# Shaping a minibinder against an anti-sigma factor antagonist

How does a small helical protein cover a greasy patch that has charged groups around it? Leucine and phenylalanine side chains favor burial, while arginine, aspartate and glutamate are costly to pull out of water without a polar partner. This site on an anti-sigma factor antagonist from Lachnospiraceae presents both kinds, mostly on helices.

The target sequence: MNVKKTKDGDVLTVAIEGSLDIKTSPQLKEALKGELENVSSLIFDLADCNYTSSAGLRVILESYQILSERDGGLSIINANSVLYDTLKLSGFTDFIDIKRAE

The starting 92-residue minibinder: GEEEEELEELFEYFKSEMEEVLEEKYGLSPEEVKARFRQWYEVIRKNELLRKIFLGVARELKKLSPEERERYRQRIRTVLEFIVDQIAELAQ

Folding the sequences together gives this model.
Amino acid sequence: MNVKKTKDGDVLTVAIEGSLDIKTSPQLKEALKGELENVSSLIFDLADCNYTSSAGLRVILESYQILSERDGGLSIINANSVLYDTLKLSGFTDFIDIKRAE
Amino acid sequence: GEEEEELEELFEYFKSEMEEVLEEKYGLSPEEVKARFRQWYEVIRKNELLRKIFLGVARELKKLSPEERERYRQRIRTVLEFIVDQIAELAQ
């Protein structure tokens, strides 16, 4: 798994490449450490992400909670159909702005 | 209120699926499962975000036809494991 961070002003974009599972979720969590306190918006870019497990969903939820406590926002872009269906079934689409890949 | 009634109904509706995850992932006895479900309902009821997530999951799963449930079996398992893990973490 690769994580690429791009910051533009108060917006942090985190591109996730590969699978987000129990082996790789700690890597994502470490990459986010200390970053969320300095931004108003976090974007997870899933264009090259092909899979998530329950561990990945937990990191997304934790990130949402941190941003929400700071009156910031989390959004997700470029989710493929499998990922989008999983995020919708998890109820995340009710409170996170999630866009499909085109 | 109405949300609490819906929460209780949906929790009972998905009890067997959550029991399956508990048994398979945690190896719990029937007695342990019963004890955890009482505690877990209270954990969900008291935590606003977890309540919101559980209701969202339960509502979406309830919409699925038997055909869709089979088609989405792996996705459903991922989501059920997620909710079970969140509840278990907060119940500690």

All structures and binding changes here come from a model's prediction and assessment of each interface, and none is measured. Each design makes substitutions in the template, meaning the best design so far, and is compared with it.

## 1. L49N/L64M/D85Y

What does L49N/L64M/D85Y do to the starting binder?

Prediction: The design ranks far worse. Binder Leu49, on helix 3, rests against target Leu61 and Gln65, whereas the polar Asn49 finds no lasting partner. Binder Met64 still only grazes target Leu89, and binder Tyr85 keeps the contact with target Arg58. Elsewhere, binder Glu60 leaves target Lys88 and Leu89, and binder Gln86 loses its hydrogen bond to target Arg58. Lost hydrophobic cover is a plausible cause, though the three substitutions are not separated.

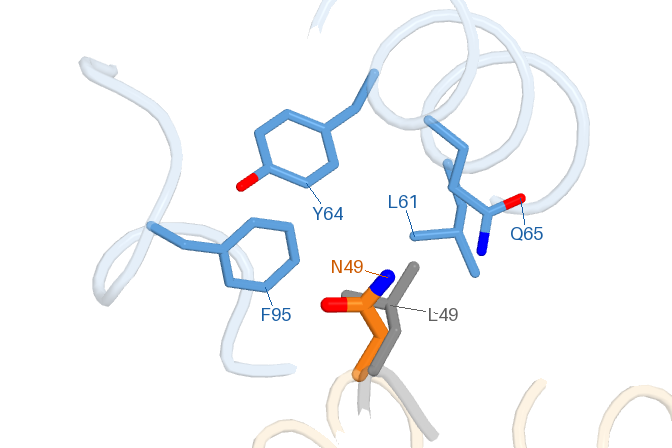
L49N beside target Leu61, Tyr64, Gln65 and Phe95, with the old side chain gray, the new one orange and target residues blue. Only one of the repeated predictions is pictured each time, with dashes for its possible hydrogen bonds; the text follows the consensus of the predictions, so the two can differ.

## 2. L64M

How does L64M fare alone?

Prediction: Predicted affinity is about unchanged, and the template stays. In this binder loop, leucine and methionine alike just brush target Leu89. Binder Leu61 gains contact with that residue as binder Glu60 loses it, along with target Lys88. This suggests that the previous loss involves L49N, D85Y or both.

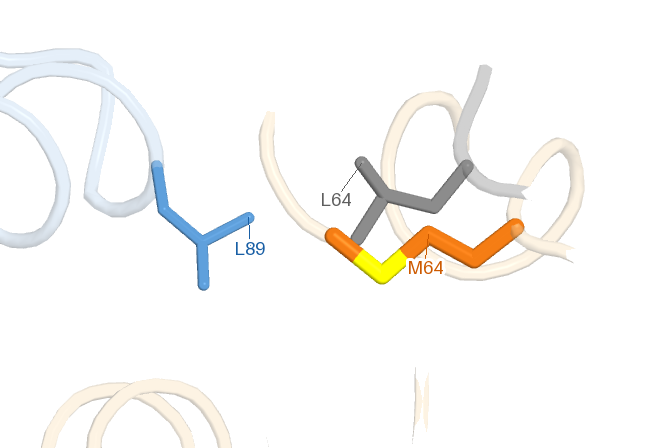
L64M next to target Leu89.

## 3. R75F/E81I

What happens when R75F/E81I makes two charged positions on helix 4 hydrophobic?

Prediction: The design underperforms badly in silico. Binder Arg75 touches target Val82 and forms a salt bridge with target Asp85, while binder Glu81 hardly reaches target Ser54. The variant cannot be placed reliably on the target, so no new contacts explain the loss.

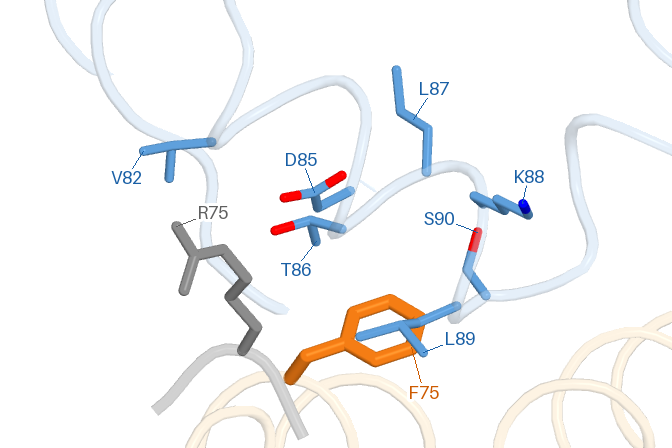
R75F, overlaid on the template's pose, near target Val82, Asp85, Thr86 and Leu89.

## 4. R75K/F82A

Where does R75K/F82A rank?

Prediction: It ranks far worse, with no dependable binding arrangement. In the template, binder Phe82 sits among target Ser54, Leu57, Arg58, Leu61 and Phe92, a space alanine is too small to fill. Since lysine preserves the charge of binder Arg75, the missing ring is the likelier cause, although neither substitution is isolated.

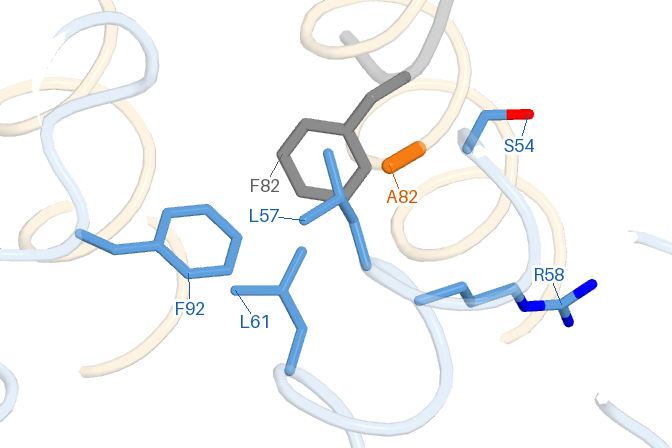
F82A among target Ser54, Leu57, Arg58, Leu61 and Phe92.

## 5. G56A/V84I

What comes of adding a carbon to each of two residues with G56A/V84I?

Prediction: Predicted affinity rises, and this design becomes the template. Binder Gly56 only skims target Gly91 and Asp94, but Ala56 settles against Gly91. A target glycine leaves room for a methyl group, and alanine also favors a helix more than glycine does. Binder position 84 makes no lasting target contact as valine or isoleucine, though an indirect contribution remains possible.

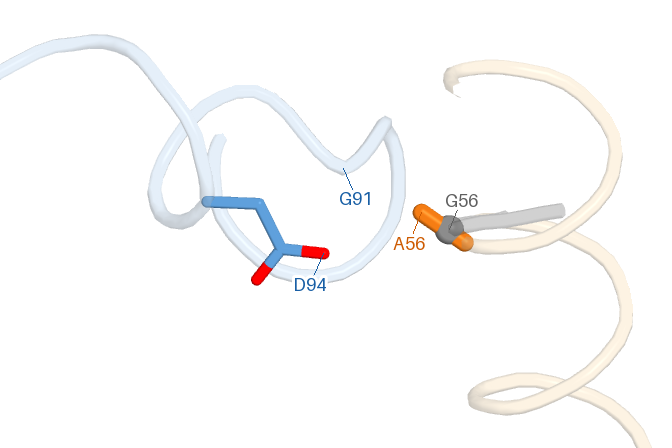
G56A facing target Gly91 and Asp94.

## 6. R75N/F82V

How does the new template respond to R75N/F82V?

Prediction: The design is expected to be a much weaker binder. Binder Val82 retains only target Arg58 and Leu61 from the ring's surroundings, and binder Asn75 meets target Leu57 in place of Val82 and Asp85. The whole binder shifts, giving up contacts with target Ser53, Leu89 and Ser90. Valine may be too small to anchor the original arrangement, but R75N could share the blame.

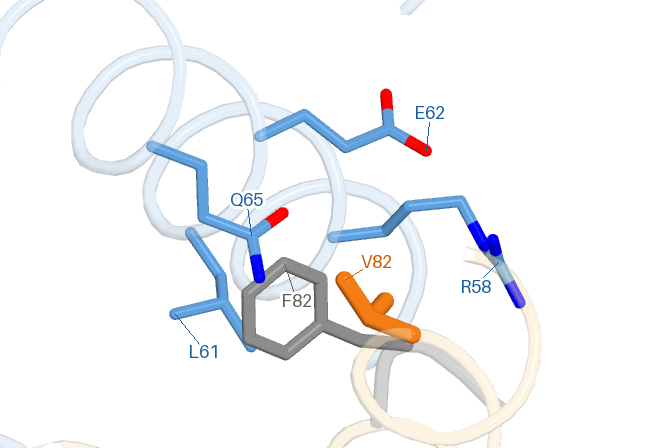
F82V, with the old binder overlaid on the new pose, beside target Arg58, Leu61, Glu62 and Gln65.

## 7. D85A

What is the effect of removing a charge from binder helix 4 with D85A?

Prediction: The design ranks about level with the template and is not carried forward. Binder Ala85 lies against target Arg58 just as the aspartate does, so the negative charge appears to add little here.

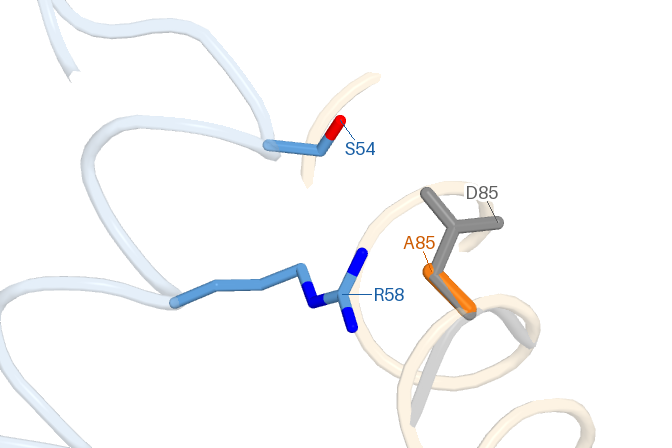
D85A near target Ser54 and Arg58.

## 8. V57L

What does the longer side chain of V57L bring to helix 3?

Prediction: Predicted affinity falls. Binder Val57 rests on target Ser90, whereas the leucine contacts target Leu89 and forms a backbone-to-backbone hydrogen bond with it. Other contacts appear with target Ser54, Phe92 and Phe95, while binder Gln86 loses its hydrogen bond to target Arg58. Leucine may disturb the seating of the helix, but these mixed changes give no clear explanation.

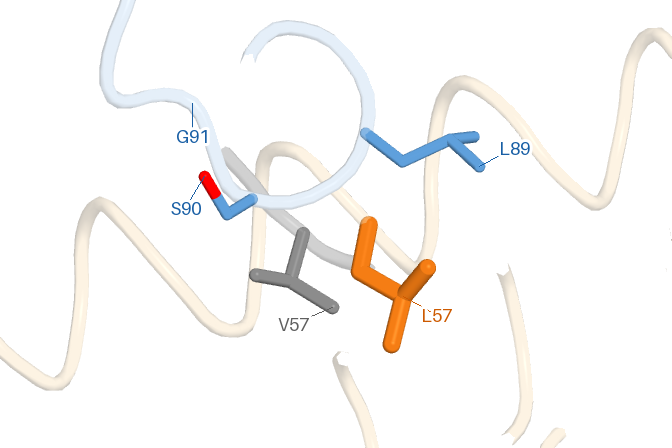
V57L alongside target Leu89, Ser90 and Gly91.

## 9. E60L/R75W/F82V

How does E60L/R75W/F82V, spanning helices 3 and 4, compare?

Prediction: It ranks far worse. The substitutions alter binder Glu60, which meets target Lys88 and Leu89, and remove both the salt-bridging binder Arg75 and the ring of binder Phe82. The variant's placement is too uncertain to read contacts from. The result fits a need for that ring without isolating it.

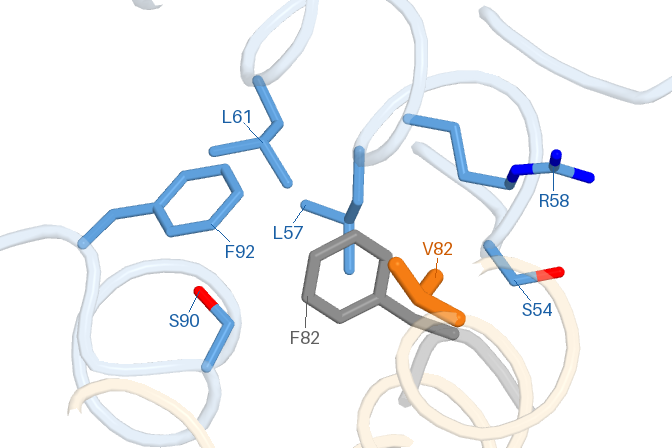
F82V, overlaid on the template's pose, amid target Leu57, Arg58, Leu61 and Phe92.

## 10. R75T/E89D

What follows from shortening two side chains with R75T/E89D?

Prediction: Predicted affinity holds roughly steady, so the template is unchanged. Binder Thr75 trades target Val82 and the salt bridge to target Asp85 for contacts with target Thr86 and Leu89. Binder Tyr72 now hydrogen-bonds to that aspartate, perhaps compensating, and binder Asp89 preserves the salt bridge to target Arg58. Arginine is apparently dispensable at binder position 75.

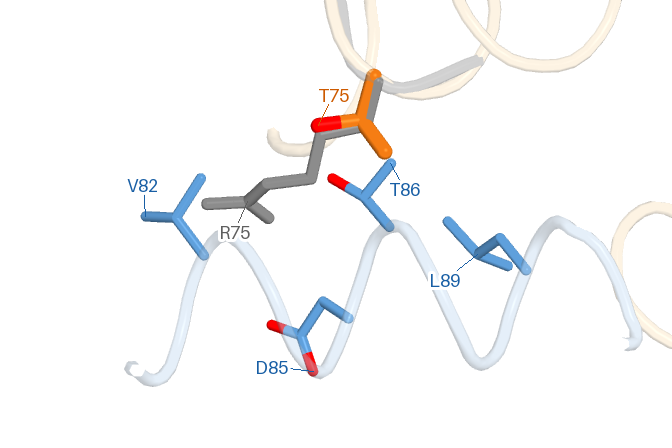
R75T with target Val82, Asp85, Thr86 and Leu89.

## 11. I53F/E60H/Q86A

What does I53F/E60H/Q86A do to the interface?

Prediction: The design outperforms the template in silico and replaces it. Binder Ile53 touches target Leu61 and Phe95; Phe53 keeps both and extends to target Tyr64, Gly91 and Phe92. Binder His60 stays against target Lys88 and Leu89 and adds a hydrogen bond to target Asp94, which a glutamate would tend to repel. Binder Ala86 gives up the glutamine's hydrogen bond to target Arg58.

Nearby, binder Lys52 gains a hydrogen bond to target Tyr64 and contact with target Phe95. Fuller aromatic packing and a better polar match may both contribute, but the credit belongs to the set.

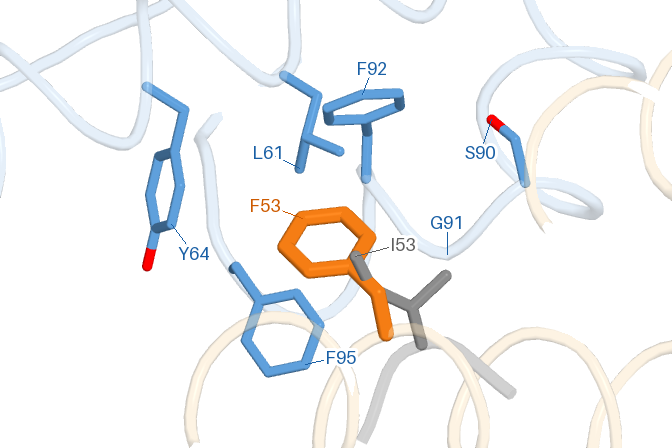
I53F among target Leu61, Tyr64, Gly91, Phe92 and Phe95.

## 12. K52M/A86D

How does the binder fare when K52M/A86D removes one charge and adds another?

Prediction: Predicted affinity falls sharply, and no trustworthy complex emerges. Methionine cannot reproduce the side-chain hydrogen bond from binder Lys52 to target Tyr64. Binder Asp86 would also put a charge near target Leu61, albeit close to target Arg58 too. Either substitution could be responsible.

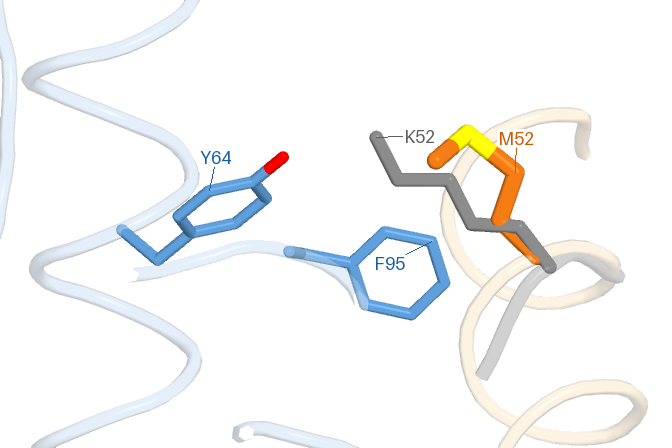
K52M, overlaid on the template's pose, by target Tyr64 and Phe95.

## 13. K52F

What if K52F alone offers a ring to the target's aromatic residues?

Prediction: The design ranks far worse. Binder Lys52 lies along target Tyr64 and Phe95 and hydrogen-bonds to the tyrosine, while the Phe52 variant has no reliable placement. The position seems to need lysine's polar tip, a reading that also fits the methionine design.

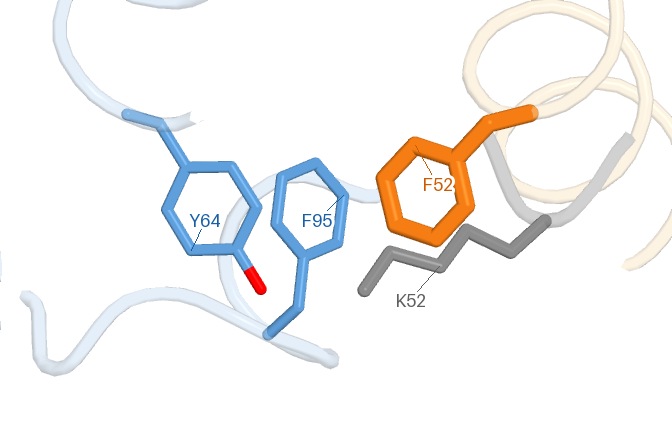
K52F near target Tyr64 and Phe95.

## 14. F53Q/R75S/F82Y

What is the outcome of introducing neutral polar groups with F53Q/R75S/F82Y?

Prediction: A much weaker binder is expected. Binder Gln53 keeps only target Phe95 from the phenylalanine's neighbors, and binder Leu49 and Lys52 lose interactions with target Tyr64. Binder Tyr82 retains its predecessor's contacts except target Ser90, and binder Ser75 exchanges target Val82 for a hydrogen bond to target Thr86. The losses cluster on helix 3, pointing to F53Q without proving it responsible.

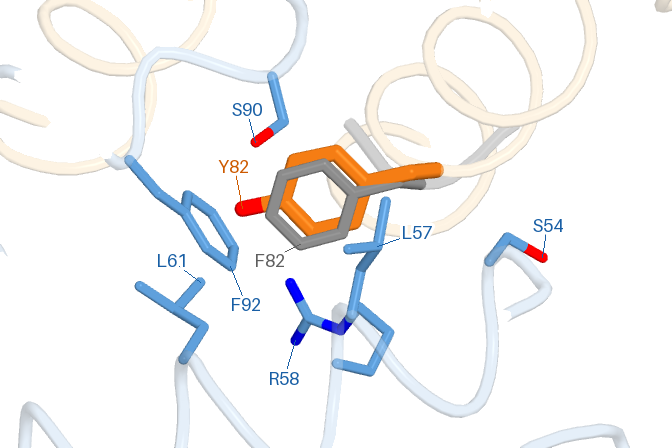
F82Y surrounded by target Ser54, Leu57, Arg58, Leu61, Ser90 and Phe92.

## 15. R75I

How does R75I perform by itself?

Prediction: It ranks better and becomes the template. In the preceding template, binder Arg75 touches target Val82 but no longer forms a salt bridge. Binder Ile75 fits against target Asp85 and Thr86, and binder Tyr72 gains a hydrogen bond to that aspartate. A compact hydrophobic side chain may suit this target helix while leaving room for the tyrosine. The same bond appears without a gain in design 10, so it is probably not the whole explanation.

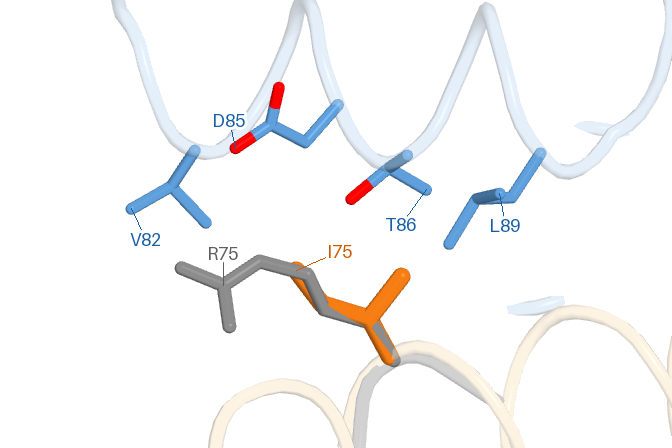
R75I opposite target Val82, Asp85, Thr86 and Leu89.

## 16. A56P/L64M/Y72V

Where does A56P/L64M/Y72V leave the design?

Prediction: It underperforms by a wide margin in silico. All three binder positions disengage: 56 from target Gly91 and Phe95, 64 from target Leu89, and 72 from target Asp85 and Leu89. Binder Lys52 and His60 also lose their hydrogen bonds. Proline may distort helix 3, and valine lacks tyrosine's reach and hydroxyl. Both are likelier causes than L64M, which is neutral in the starting binder.

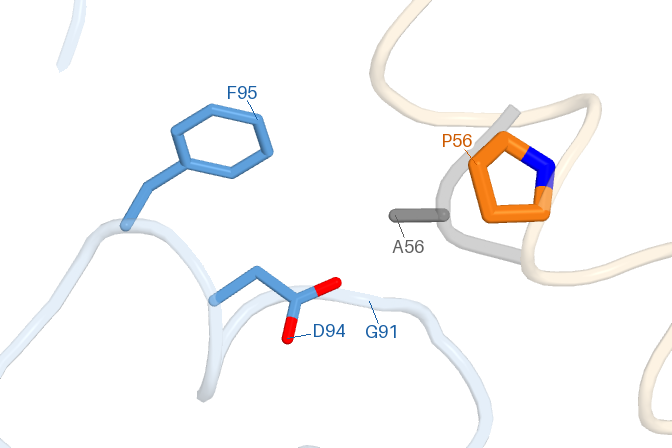
A56P across from target Gly91, Asp94 and Phe95.

## 17. K52F

What does K52F do in the template that carries binder Ile75?

Prediction: Predicted affinity falls steeply. Binder Phe52 still touches target Phe95 but lacks lysine's hydrogen bond to target Tyr64. Binder Leu49 and Phe53 also lose that tyrosine, and Phe53 parts from target Gly91, although binder Ala86 gains contact with target Arg58. The lysine may help hold the tyrosine against its hydrophobic partners.

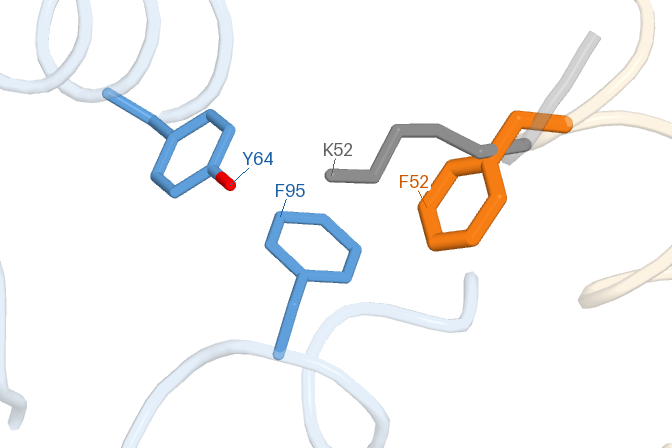
K52F with target Tyr64 and Phe95.

## What does this target want from a binder?

Design 15 is the best overall, carrying I53F/G56A/E60H/R75I/V84I/Q86A. It ranks far better than the starting binder, and its interface is predicted with confidence.

Its sequence: GEEEEELEELFEYFKSEMEEVLEEKYGLSPEEVKARFRQWYEVIRKNELLRKFFLAVARHLKKLSPEERERYRQIIRTVLEFIIDAIAELAQ

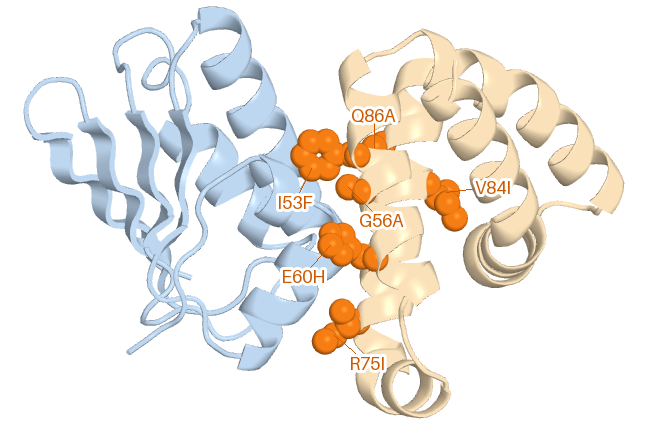
The final complex, with the target pale blue, the binder pale orange and side chains that differ from the start as orange spheres.

The predictions favor two aromatic anchors around target Leu61 and Phe92: binder Phe53 on helix 3 and binder Phe82 on helix 4. The evidence for both comes from combined substitutions. Around them, the preferred hydrophobic side chains match the space available, with binder Leu49 against target Leu61 and Gln65, a small Ala56 against target Gly91, Val57 against target Ser90, and Ile75 against target Asp85 and Thr86.

At the rim, the predictions favor specific polar partners: binder Lys52 for target Tyr64, binder His60 for target Asp94, and binder Tyr72 for target Asp85. The lysine has the most direct support. Either acidic residue at binder position 89 pairs with target Arg58, and earlier templates tolerate methionine at binder position 64 and alanine at 85.

The predictions argue against phenylalanine at binder position 52 and leucine at 57, each tested alone. Less directly, they argue against shrinking binder Phe82, putting polar amides at 49 or 53, and combining proline at 56 with the loss of Tyr72.